Designing an antibody Fv against a YciI family protein

Our target is a YciI family protein from Roseobacteraceae, possibly a single domain of it. The site spans strands and neighboring helices and loops, mixing hydrophobic and charged side chains.

Target sequence: MKFVILFEDAPDADPDTRKTHMTRHLDFLERHSDKIEAAGPLSDTARLGRDGMWIVEADAEEDVDRLVQEDPFWPTGLRKSYAIIKWTQVYAAGSRLIAPS

Starting Fv: VH: QVQLVESGGGVVRPGRSLRLSCAASGFKLSYDNMNWVRQAPGKGLEWVAYISKGGDKKYYRDSVKGRFTISRDDSKNTLYLQMNSLRTEDTAVYYCAREQPRLIYVKSRHDDSEVWGLGTTVTVSS VL: DIVMTQSPLSLSVTPGEPASISCRSSQSVLQLFGFPFLDWYLQKPGHSPQLLIYLASYRDSGVPDRFSGSGSGTEYTLKISRVEAEDVGVYYCMQRGIDSDTFGQGTKLEIK

The complexes are computer models, and every outcome is estimated from their interfaces rather than measured. Numbering runs sequentially along each chain, without an antibody scheme. Binder residues carry VH or VL, and all others are the target's.

At the start, CDR-H3 makes backbone hydrogen bonds along the strand bearing K80, Y82 and I84. CDR-L1 covers V4, L48 and I85, while VH E99 and VL D101 form salt bridges with R47, in a target loop.

What do we expect from VH S52N with VH K107R? The CDR-H2 serine has no stable contact, while the CDR-H3 lysine lies against Y82 and bonds to its backbone. This mutant is predicted to be beneficial and becomes the running best. Arginine keeps those contacts and adds a salt bridge to D65. Since the asparagine finds no partner, arginine's reach is the likelier explanation, though the pair does not isolate it.

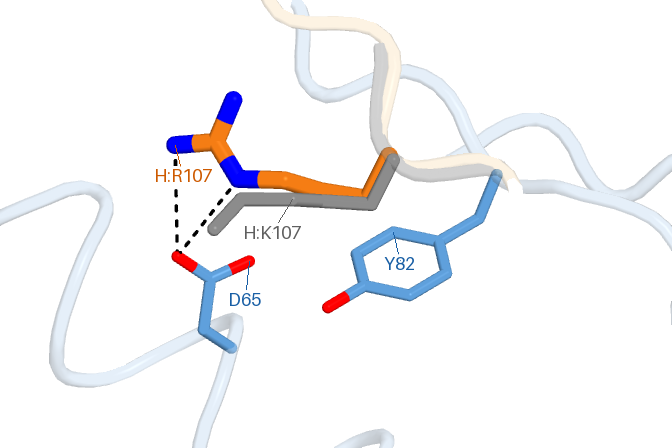
VH K107R beside D65 and Y82, with the old side chain gray, the new one orange and target residues blue. Dashes in these pictures mark polar contacts in a single prediction; the text goes by what most predictions agree on, which may be fewer bonds.

What if VH D32L accompanies VH R107K? The CDR-H1 aspartate only grazes K80, and the arginine pairs with D65. The combination is predicted to be deleterious, so we drop it. Leucine still grazes K80, while lysine touches D65 without the salt bridge. That loss may matter, but so may removing an acid near K80.

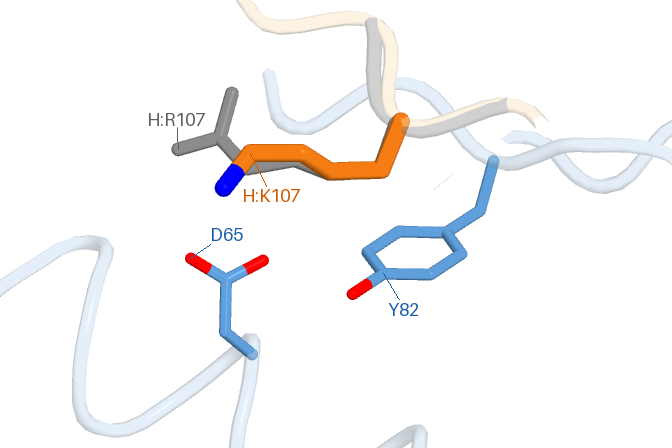
VH R107K with D65 and Y82.

How about VH P101E with VL R96W? The CDR-H3 proline has no lasting contact. The CDR-L3 arginine bonds to the backbone of R47 but crowds its positive charge. The pair is predicted to be beneficial, and both replacements join the running best. Glutamate forms a salt bridge with R50, despite nearby E8, and tryptophan rests against R47. The new charge pair, the relief of repulsion or both could be responsible.

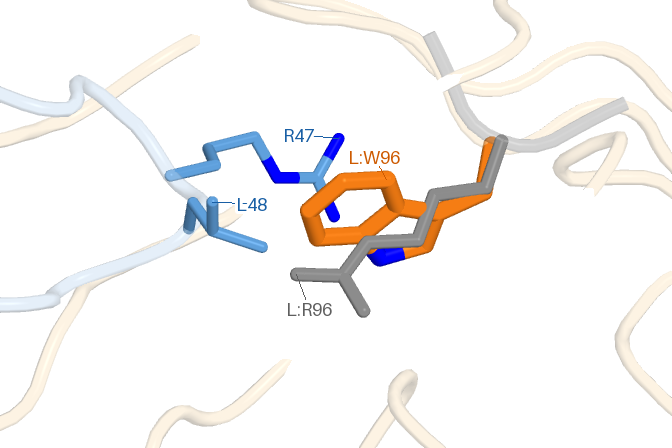
VL R96W near R47 and L48.

Where do VH D32Y and VL F33V take us? The aspartate skims K80, and the CDR-L1 phenylalanine covers L6 and I85. This mutant is predicted to be deleterious and is set aside. Tyrosine gains no real hold on K80, and valine keeps I85 but loses L6. Perhaps valine is too small to cover these hydrophobic strand residues.

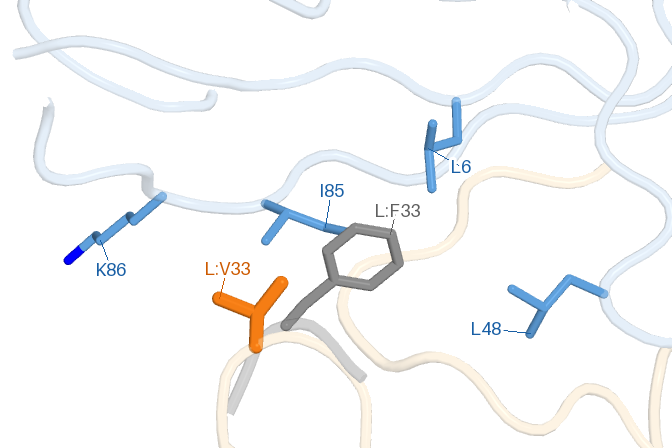
VL F33V among L6, L48, I85 and K86.

What follows from VH Y31F with VH S108D? The CDR-H1 tyrosine lies against P11 and K80, with a backbone hydrogen bond to the latter, while the CDR-H3 serine brushes K80 and S81. Together they are predicted to be strongly deleterious. Phenylalanine keeps the packing, but the hydrogen bond disappears. The aspartate pairs with K80, while VH D112 loses its own bridge there, and it also sits close to E8. Trading one salt bridge for another while adding repulsion could explain the cost.

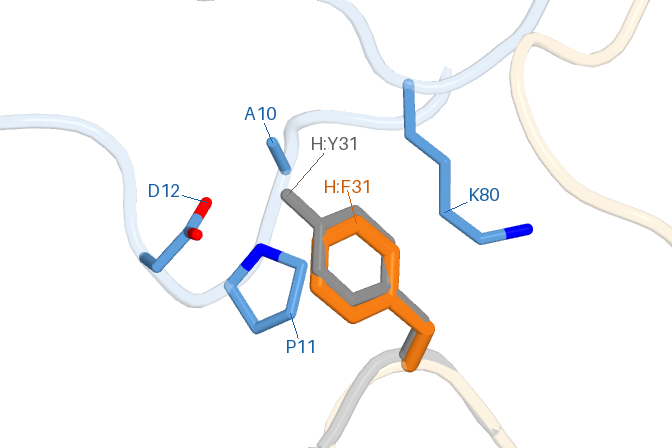
VH Y31F with A10, P11, D12 and K80.

Does VL I98L matter, where the CDR-L3 isoleucine just reaches A46 and R47? It is predicted to be neutral, and the running best stands. Leucine makes the same glancing contact, so branching probably counts for little here.

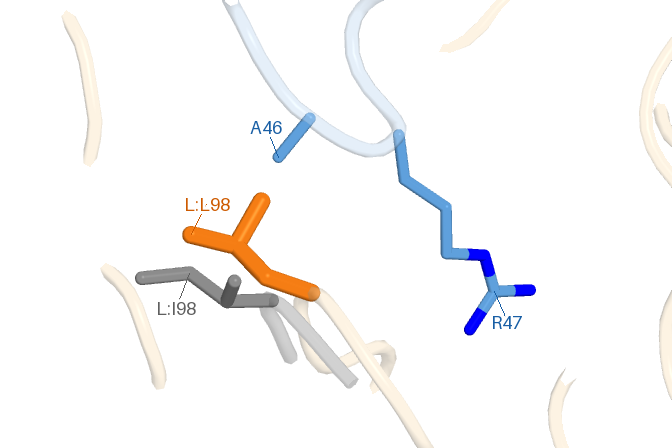
VL I98L beside A46 and R47.

And VH Y105M with VL G97A? The CDR-H3 tyrosine rests on I84 and bonds to its backbone, while the CDR-L3 glycine has a backbone hydrogen bond to R47. The result is predicted to be neutral, and neither is kept. Methionine holds I84 and also touches E61, whereas alanine lets go of R47. A gain and a loss may cancel.

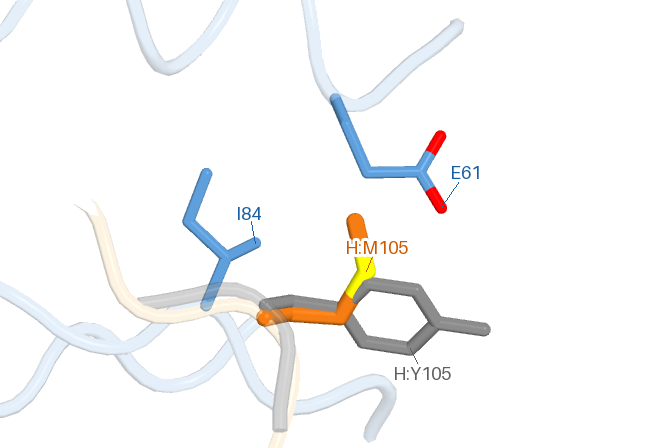
VH Y105M with E61 and I84.

What would you guess for VH K53L with VL D101R? The CDR-H2 lysine pairs with E8 and bonds to the backbone of D9, and the CDR-L3 aspartate pairs with R47. This mutant is predicted to be strongly deleterious. The modelled complex is too uncertain for us to read its contacts. Leucine cannot form a salt bridge and arginine would likely repel R47, but we cannot divide the blame.

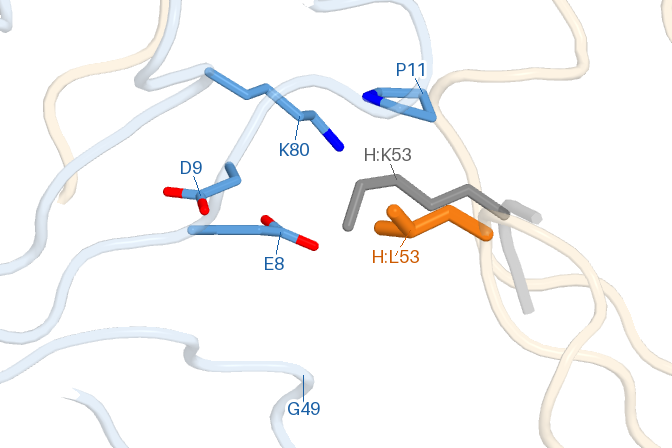
VH K53L among E8, D9, P11, G49 and K80.

How do VH Y50Q and VL F37Y fare? The CDR-H2 tyrosine leans on R47, and the CDR-L1 phenylalanine on L48. They are predicted to be neutral and are not carried forward. Glutamine hydrogen bonds to R47, while the new tyrosine scarcely reaches L48. Polar contacts, including new salt bridges from VH K28 to D12 and VH D32 to K80, may offset the lost packing.

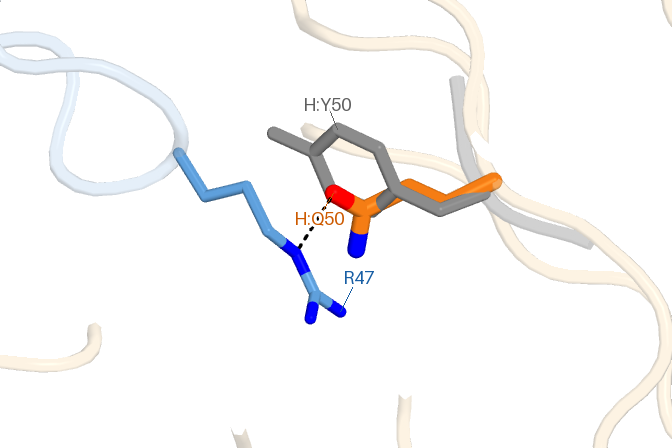
VH Y50Q beside R47.

What about VH L103D, where the CDR-H3 leucine sits against A83? This single replacement is predicted to be strongly deleterious, and no reliable binding arrangement emerges. A reasonable inference is that the hydrophobic surface around A83 cannot compensate a carboxylate for losing its water.

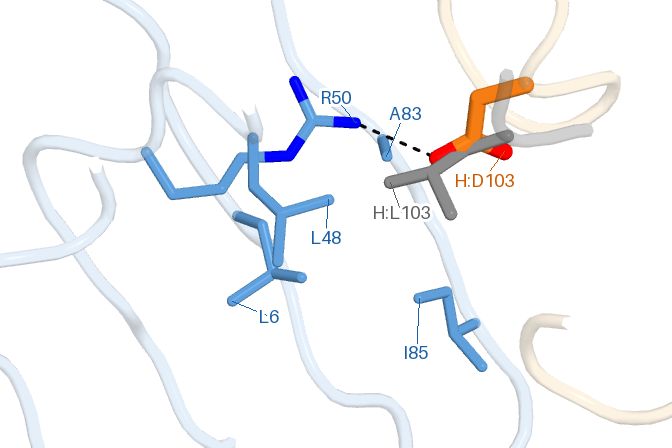
VH L103D with L6, L48, R50, A83 and I85.

And if that same leucine against A83 undergoes VH L103F? The change is predicted to be neutral, so leucine stays. Phenylalanine spreads across L6, R50, A83 and I85, while VL F33 loses L6. The position seems to accept either hydrophobic side chain, with the larger ring partly taking over surface already covered.

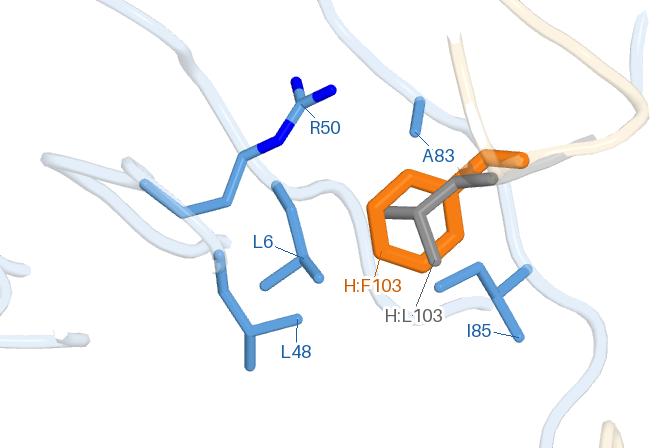
VH L103F with L6, L48, R50, A83 and I85.

What does VH E101K do, given that the glutamate pairs with R50 but lies near E8? Reversing this charge is predicted to be deleterious. Lysine finds no steady partner, not even E8. This suggests that the attraction to R50 outweighs the nearby repulsion.

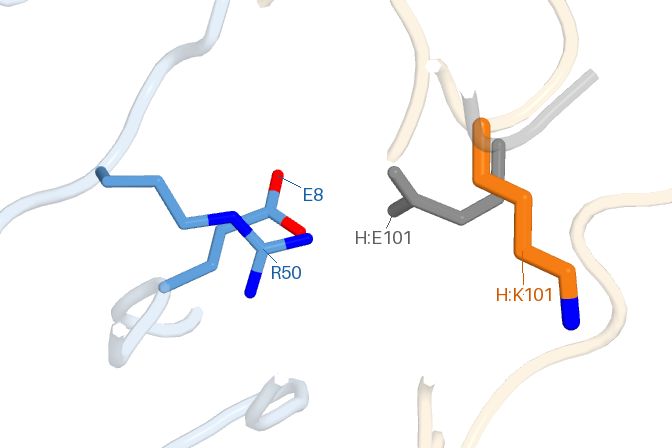
VH E101K near E8 and R50.

How might VH E99L with VH R107K turn out? In CDR-H3, the glutamate pairs with R47, and the arginine contacts D65 and Y82. The mutant is predicted to be strongly deleterious. Leucine loses R47, and VH E101 loses R50 as well. Lysine does bridge to D65 this time, so suspicion falls mainly on the missing glutamate, although it is never replaced alone.

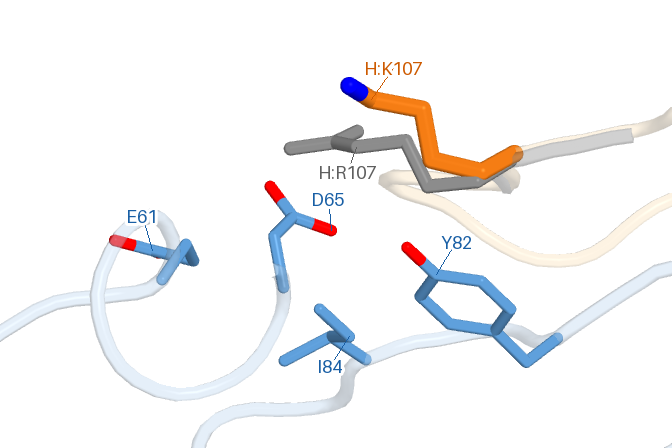
VH R107K with E61, D65, Y82 and I84.

What happens with VH Y105N, where the tyrosine lies on I84 and pairs with its backbone? The replacement is predicted to be beneficial and enters the running best. Asparagine keeps those contacts and adds hydrogen bonds to E61 and the I84 backbone, while VH R107 gains a salt bridge to E61. A compact amide apparently serves these polar groups better than tyrosine or methionine does.

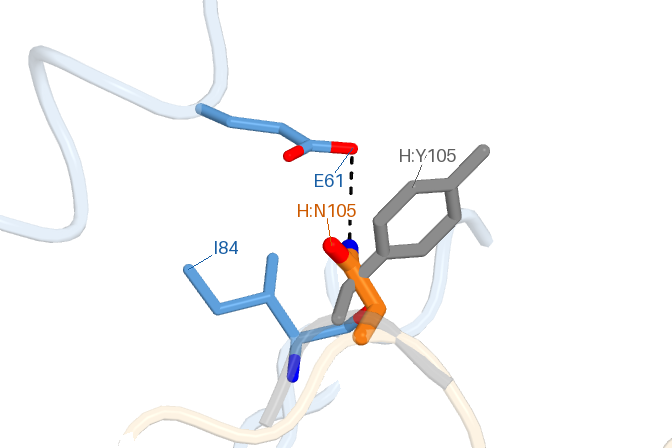
VH Y105N with E61 and I84.

What of VH I104L with VH N105Y? The CDR-H3 isoleucine only brushes A83, while the asparagine bonds to E61 and I84. This pair is predicted to be deleterious. Leucine remains marginal, and tyrosine retains only the backbone pairing with I84. Having seen the reverse replacement alone, we can reasonably suspect the lost amide.

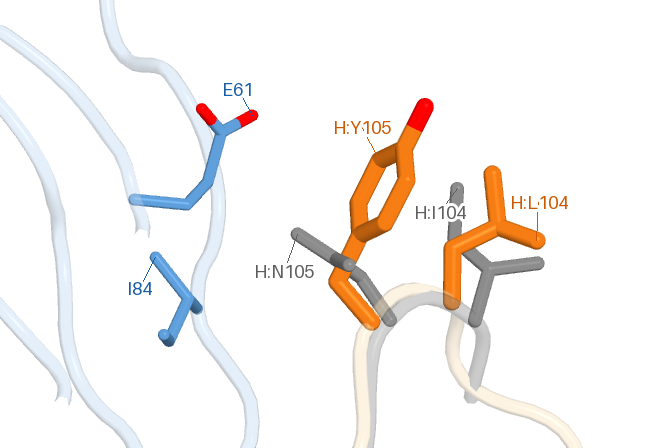
VH N105Y and VH I104L with E61 and I84.

How does VH V106S play out, where the CDR-H3 valine rests on A83? It is predicted to be strongly deleterious. Serine makes only faint contact with R50, S81, Y82 and A83, and VH H110 comes away from K80. Valine probably supplies both hydrophobic packing and a preference for the extended backbone that strand pairing needs.

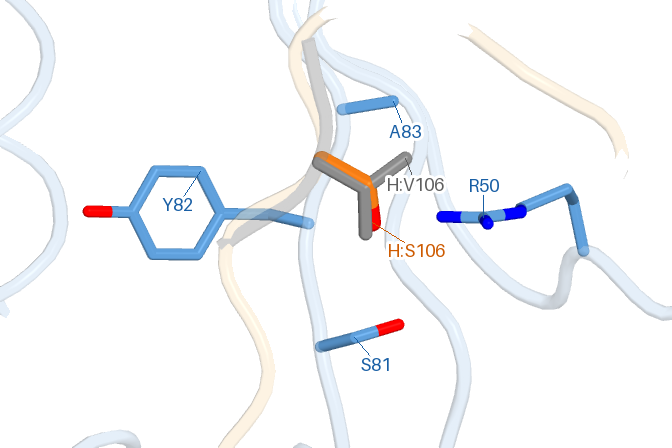
VH V106S among R50, S81, Y82 and A83.

The overall best carries VH S52N, VH P101E, VH Y105N, VH K107R and VL R96W. Together they are predicted to be strongly beneficial relative to the start, and the interface is modelled with confidence.

Final Fv: VH: QVQLVESGGGVVRPGRSLRLSCAASGFKLSYDNMNWVRQAPGKGLEWVAYINKGGDKKYYRDSVKGRFTISRDDSKNTLYLQMNSLRTEDTAVYYCAREQERLINVRSRHDDSEVWGLGTTVTVSS VL: DIVMTQSPLSLSVTPGEPASISCRSSQSVLQLFGFPFLDWYLQKPGHSPQLLIYLASYRDSGVPDRFSGSGSGTEYTLKISRVEAEDVGVYYCMQWGIDSDTFGQGTKLEIK

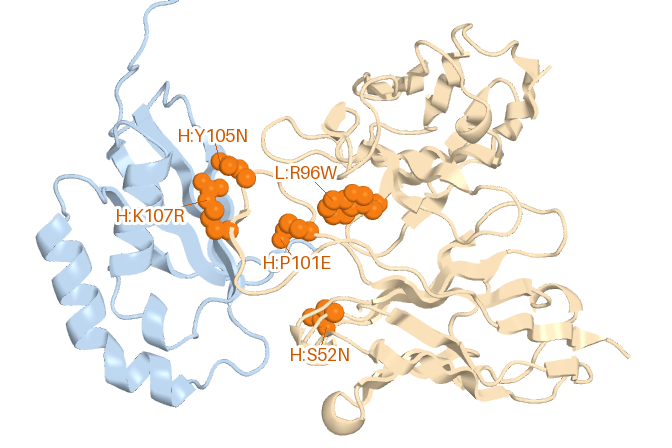
The final complex, with the target pale blue, the binder pale orange and side chains that differ from the start as orange spheres.

So what does this target want? The predictions favor a CDR-H3 paired with the strand from K80 to I84, with hydrophobic side chains over A83: leucine or phenylalanine at VH 103 and valine at VH 106. They favor asparagine at VH 105 and, less certainly, arginine at VH 107, facing the acidic helix at E61 and D65. An acid at VH 101 suits R50.

Evidence from paired replacements also supports acids at VH 99 and VL 101 around R47, lysine at VH 53 against E8, an aromatic ring at VL 33 over I85, and uncharged tryptophan at VL 96, which ends up against L48. The models argue against small polar or acidic residues over A83, positive charges facing R47 or R50, and perhaps another acid near E8. Extra contact alone does not ensure better predicted binding.